Student: What surface of the target does this nanobody cover?

Tutor: A mostly helical face and an adjoining loop of a GatB/YqeY domain-containing protein from Thermodesulfobacteriota. All structures and outcomes here are computed predictions, untested by experiment.

Student: The target sequence is: MNIQELRKTMMLAKKNDPEKSTVLGMLLDAAQKLAKADGNRQAEEKDILAAAKRELKMAHQSIDAGIDVGNTVAILEVFIPRTKGVEETQSIVDALIAKLPEKNPKLMGQVMGKLKKEYGDELDMGITSQMVKNGLMGTENG

The starting nanobody is: EVQLVESGGGLVQAGGSLRLSCVASGITSNFNYAAWYRQPPGNERDWVATIYSSREYYADSVKGRFTVSRDNAKNTLYLQMNSLEPEDTATYYCWDRNNKIWGQGTLVTVSS

The two are predicted to dock like this:
């Protein structure tokens, strides 16, 4: 979802769902703050995702402190892509590495770039990068 | 009874400033999760600003001009409004998310 789509969703929520409208307003402002801090650029879809993750973490911390956050978590989770599980991610990584002419750690960046281009936010890049590193080094231990 | 009461509205010329207050009564509110909204004449209620866990968030139309804050000792949420424009004319409401209550509103009129 881009910035314009987020603004539209926020406007549609105004009258019927002030809680949703508030959370979306917070998300938009947080995304804009991230982009401004990163070279004073315009907020992009990646900033909405980053802001949603940050706001979701804070909402969970608030819950742990006994603060009622209402539907904040559910509203923010819509912006978090569901990532594939460990087994499915391993299969995807293994298939890509199997197509390479050699298992060479220098290909790490190329492999990660291709996975990001093809799957985007569907993969947990922390887990994925470890799997790629292990596969390109020719080891079976993690 | 639990209620929020806004005050500080009024008539002001463009370029002027106002400070709105929202006082909670019947319950202690520390405004950990609270917002200001406004409803321009003939229009729907719009989100203006939120204070949440010491962080402040603002709508595009008010950034740099409005500041939300709180004073827990006075059980009060504030909205400082500077460089007011005729487009800021609205009834301003506070919303306390934790207690799920609205205030009654305070009218701000900004003349040219």
């Amino acid at each position: 979802m881009n910035i314009q789509e987020l603004r539209k969703t926020m406007m549609l929520a105004k009258k019927n769902d002030p809680e949703k409208s508030t959370v979306l307003g917070m998300l938009l402002d947080a995304a804009q703050k991230l982009a401004k801090a990163d070279g004073n650029r315009q907020a992009e879809e990646k900033d909405i995702l980053a802001a949603a993750k940050r706001e979701l973490k804070m909402a969970h911390q608030s819950i742990d402190a006994g603060i009622d956050v209402g539907n904040t978590v559910a509203i923010l989770e819509v912006f978090i892509p569901r990532t594939k599980g460990v087994e499915e991610t391993q299969s995807i990584v293994d298939a890509l590495i199997a197509k390479l002419p050699e298992k060479n750690p220098k290909l790490m960046g190329q492999v990660m770039g291709k996975l990001k281009k093809e799957y985007g936010d569907e993969l947990d890049m922390g887990i994925t990068s470890q799997m790629v590193k292990n596969g390109l080094m020719g080891t079976e231990n993690g | 009874e639990v209620q929020l009461v806004e005050s500080g509205g009024g008539l002001v010329q463009a370029g002027g400033s106002l400070r709105l207050s929202c006082v909670a009564s019947g319950i202690t509110s520390n405004f950990n999760y609270a917002a200001w909204y406004r409803q321009p004449p003939g229009n729907e209620r719009d989100w203006v600003a939120t204070i949440y866990s010491s962080r402040e968030y603002y709508a595009d139309s008010v950034k740099g001009r409005f500041t939300v804050s709180r004073d827990n000792a006075k059980n009060t949420l504030y909205l400082q409004m500077n460089s007011l424009e005729p487009e800021d004319t609205a009834t301003y409401y506070c919303w306390d998310r934790n207690n799920k209550i609205w205030g009654q509103g305070t009218l701000v009129t900004v003349s040219s």

How do they meet?

Tutor: Numbering each chain sequentially, without an antibody scheme, the binder's framework lies against target P18, T22 and their neighbors. CDR2 reaches target M26, D29 and M58, CDR1 meets the loop around target I67, and CDR3 touches target E19. Each variant is compared with the best design so far, the template.

Student: What does S53T/E56T in CDR2 do?

Tutor: It is predicted to improve binding and becomes the template. Binder S53 only grazes target M58, while T53 also brushes target S62 and I67. Position 56 keeps its backbone hydrogen bond to target K33, and binder W47 loses contact with target M10. These small shifts don't single out either mutation.

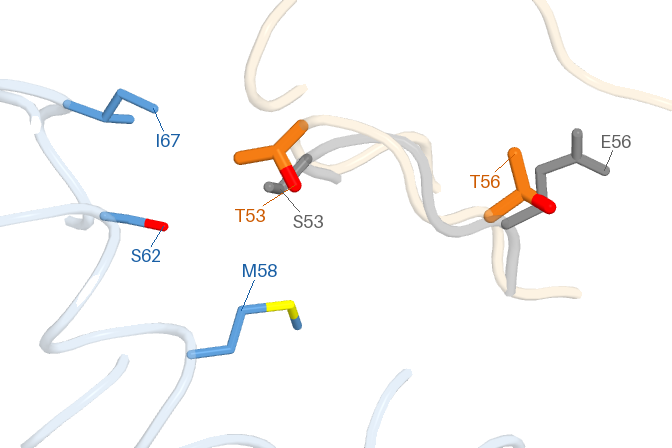
S53T/E56T near target M58, S62 and I67, with old side chains gray, new ones orange and target residues blue. Each close-up shows one of several predicted models, with close polar atoms joined by dashes; the text counts only contacts that most of the models share.

Student: And Y52F/Y57K, in the same loop?

Tutor: The calculation strongly disfavors it. Both tyrosines rest against target M26, with Y52 hydrogen bonding to target S62 and Y57 to target E55. The variant has no reliable placement, so I can only infer that losing a hydroxyl, a ring or both is costly.

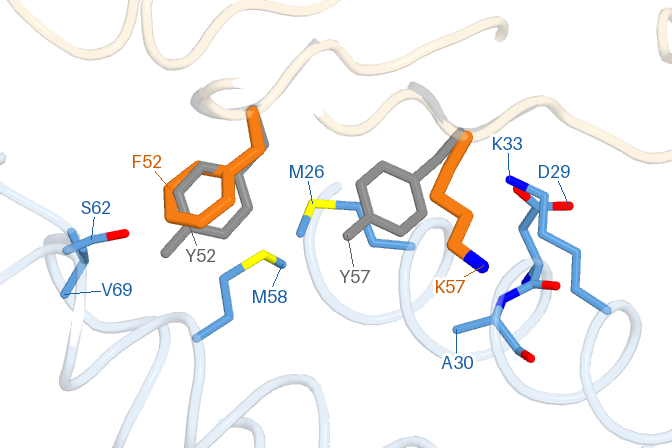
Y52F/Y57K overlaid on the template pose, near target M26, D29, M58 and S62.

Student: What about Y33V/Y57L?

Tutor: It is predicted to impair binding severely. In CDR1, Y33 touches target M26 and V69 and hydrogen bonds to target T72. Smaller aliphatic side chains may preserve neither tyrosine's reach, and cannot make their hydrogen bonds, though the new contacts are uncertain.

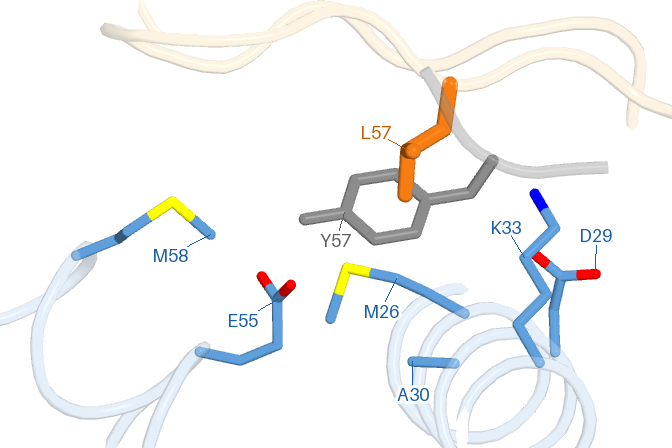
Y57L near target M26, D29, E55 and M58.

Student: How does W95Y/N98M in CDR3 fare?

Tutor: It is heavily disfavored, with no dependable pose. Binder W95 covers target P18, E19 and T22, and binder N98 hydrogen bonds to the backbone of target D68. A smaller ring or the missing amide could be responsible.

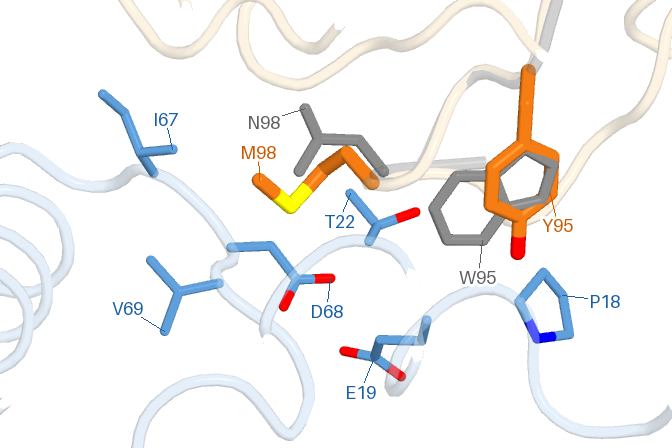
W95Y/N98M overlaid on the template pose, near target P18, E19, T22 and D68.

Student: What happens with Y52R/R55K?

Tutor: Predicted binding is greatly impaired, and the placement is unresolved. Binder R55 in CDR2 leans on target M58 and forms a salt bridge with target E55, close to the target's like-charged R54. Lysine keeps that charge, while arginine at 52 adds another where a ring lay against methionines.

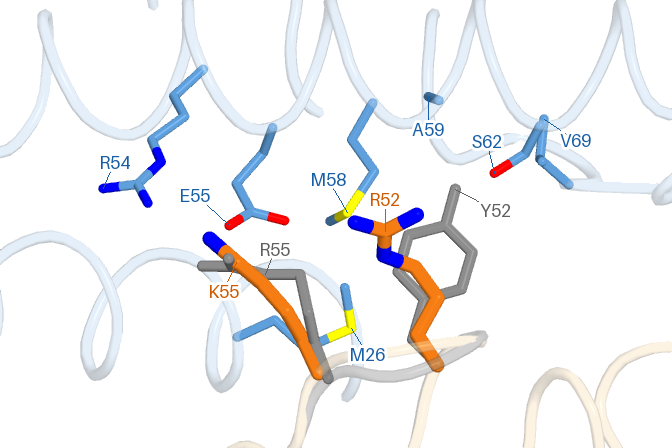
Y52R/R55K overlaid on the template pose, near target M26, R54, E55 and M58.

Student: And T53V alone?

Tutor: It is strongly disfavored by the calculation, leaving no trustworthy pose. Valine swaps threonine's hydroxyl for a methyl, so polarity may matter here. The threonine's faint target contacts don't explain so large an effect.

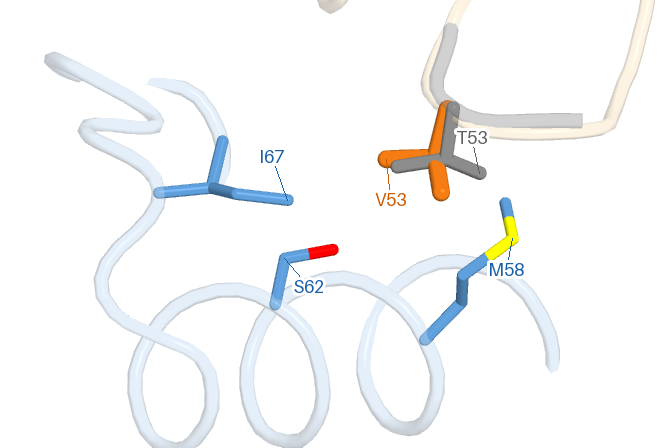
T53V overlaid on the template pose, near target M58, S62 and I67.

Student: What of Y52R/Y57F?

Tutor: This pair is predicted to impair binding sharply. Phenylalanine keeps the ring at 57 but cannot hydrogen bond to target E55. With Y52R present and the new contacts unknown, its own effect is unclear.

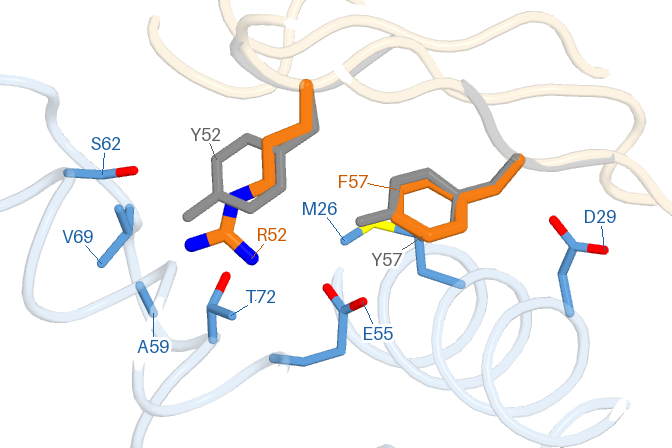
Y52R/Y57F overlaid on the template pose, near target M26, D29, E55 and S62.

Student: How about A35F/R97K?

Tutor: The calculation disfavors it by a wide margin and settles on no pose. Binder A35 in CDR1 just reaches target T22, so phenylalanine may crowd that spot. Lysine in CDR3 might also alter R97's salt bridge with target E19.

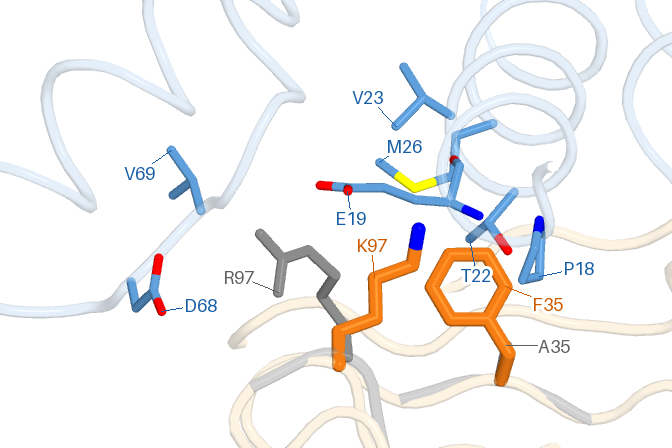
A35F/R97K overlaid on the template pose, near target E19, T22 and D68.

Student: What does Y52R do by itself?

Tutor: It is predicted to impair binding greatly, so it could account for both pairs containing it. Its contacts are unresolved, but a charged side chain probably suits target M26 and M58 less well than an aromatic ring.

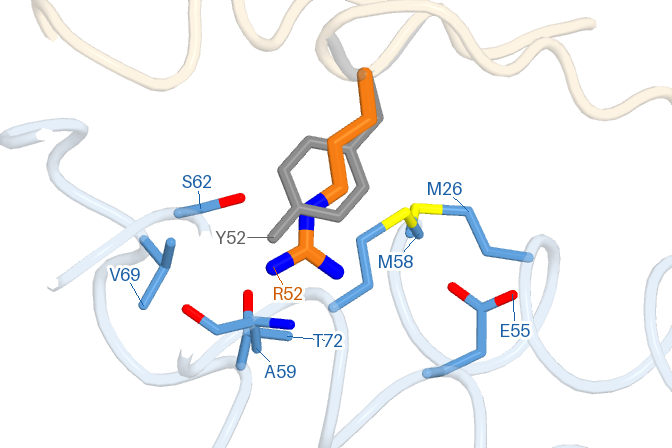
Y52R overlaid on the template pose, near target M26, M58 and S62.

Student: And T50A in CDR2?

Tutor: The calculation favors it, and it joins S53T/E56T in the template. Threonine touches target T22 and M26, whereas alanine keeps only M26, and binder W47 regains target M10. A smaller side chain may let the neighboring framework settle closer.

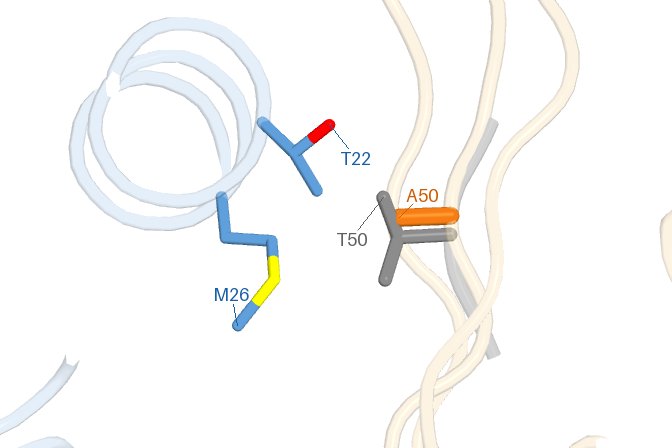
T50A near target T22 and M26.

Student: What comes of T53D/N99S?

Tutor: Predicted binding is essentially unchanged, so the template stays. Aspartate gives up T53's light contacts, and CDR3 position 99 has no lasting target contact either way. Binder R97 loses its salt bridge to target E19 without an evident net cost.

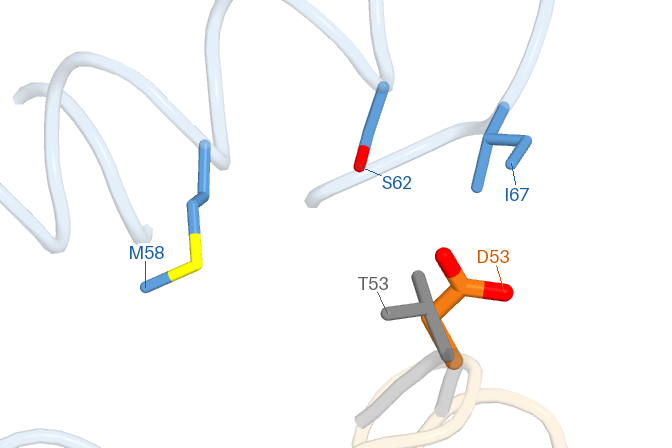
T53D near target M58, S62 and I67.

Student: And Y52W/R97P?

Tutor: The calculation is about neutral, and neither mutation is kept. Tryptophan still covers target M26 and M58, trading the target's V69 contact and S62 hydrogen bond for packing against A59 and T72. Proline loses R97's salt bridges to target E19 and D68. Elsewhere, binder Y33 and W47 gain packing while Y33 and Y37 lose hydrogen bonds, so gains and losses may cancel.

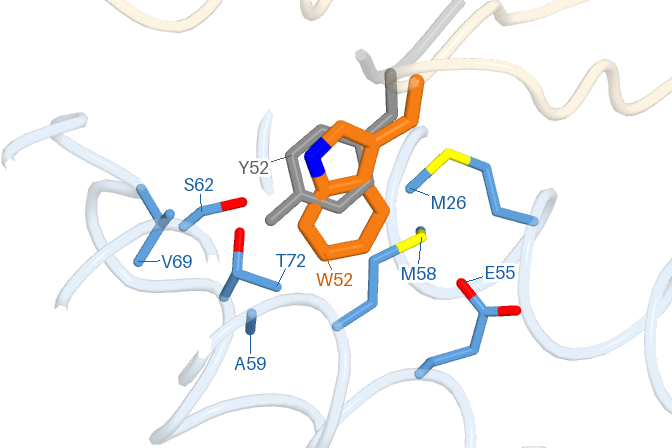
Y52W near target M26, M58, A59 and T72.

Student: What about Y57N/Y58F in CDR2?

Tutor: Binding is predicted to be badly impaired, with no clear pose. Binder Y58 hydrogen bonds to target D29 through its backbone, which phenylalanine retains. Removing Y57's ring from target M26, D29 and E55 is the likelier cause, though it isn't isolated.

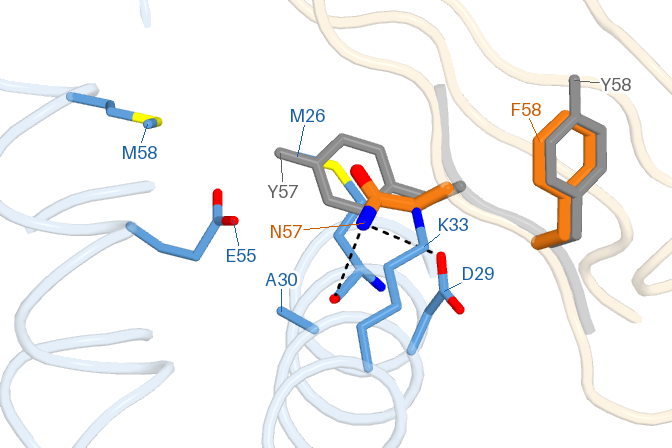
Y57N/Y58F overlaid beside target M26, D29 and E55.

Student: How does N30D/T53D fare?

Tutor: It is predicted to improve binding, and both mutations enter the template. Neither aspartate holds a target contact, nor does the original N30 in CDR1. Binder Y33 shifts from target M26 and T72 toward I67, binder Y52 trades target M58 for T22, and binder R97 gains a hydrogen bond to the backbone of target D68. Since T53D/N99S is neutral, N30D may contribute, but the contacts don't show how.

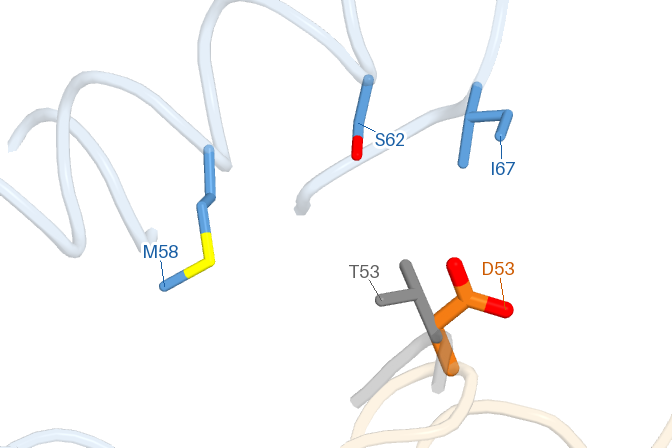
T53D beside target M58, S62 and I67.

Student: And T56S/K100R?

Tutor: It is strongly disfavored by the calculation and cannot be placed reliably. Binder T56 meets target K33 through its backbone, and K100 in CDR3 has no persistent target contact, so the contacts leave this unexplained.

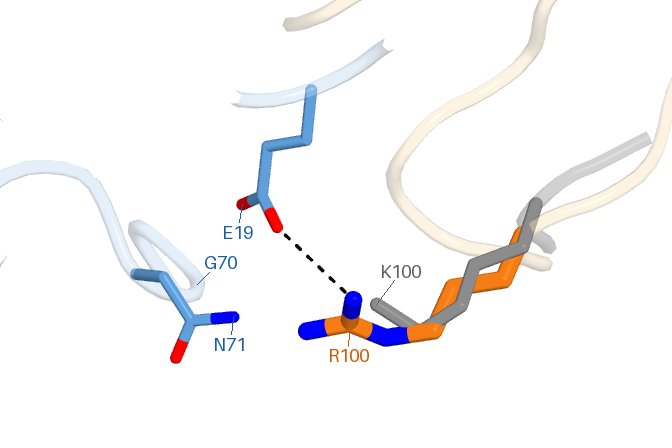
K100R near target E19, G70 and N71.

Student: What does A50T do?

Tutor: Restoring threonine is predicted to impair binding severely, with no credible pose. Alanine fits against target M26, where a branched side chain may crowd the interface. Earlier templates accommodate threonine, so its cost seems to depend on the other mutations.

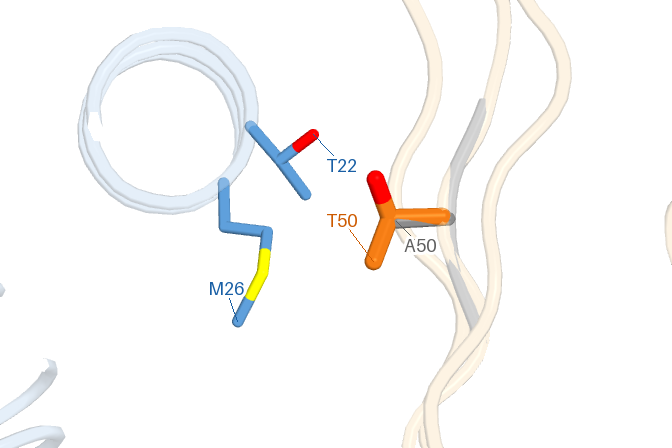
A50T overlaid on the template pose, near target T22 and M26.

Student: Which design is best overall?

Tutor: The one carrying N30D/T50A/S53D/E56T, strongly favored over the start and with a confidently predicted interface: EVQLVESGGGLVQAGGSLRLSCVASGITSDFNYAAWYRQPPGNERDWVAAIYDSRTYYADSVKGRFTVSRDNAKNTLYLQMNSLEPEDTATYYCWDRNNKIWGQGTLVTVSS

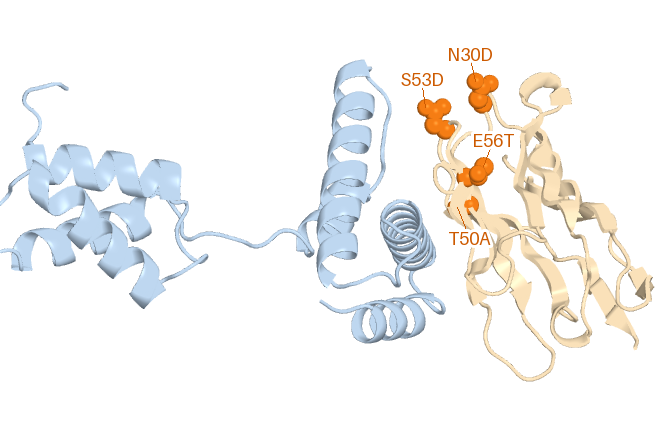
The final complex, with the target pale blue, the binder pale orange and side chains that differ from the start as orange spheres.

Student: So what does this target want from a binder?

Tutor: The predictions favor aromatic cover of its helical face. Binder W47, Y52 and Y57 surround target M26, with Y57 also hydrogen bonding to target E55, while binder Y37, W95 and W102 gather at target P18. Binder D46, D60 and K63 form salt bridges with target K14, R7 and D29 respectively, although no variant probes the framework. The backbone at binder positions 56 and 58 holds target K33 and D29.

On the binder, the predictions also favor a small alanine at 50, a polar residue at 53 and a ring at 52, where tryptophan is tolerated alongside R97P. They argue against arginine at 52, valine at 53 and a return to threonine at 50. Replacing Y33, Y57 or W95, or enlarging A35, also looks risky, though that evidence comes only from paired mutations.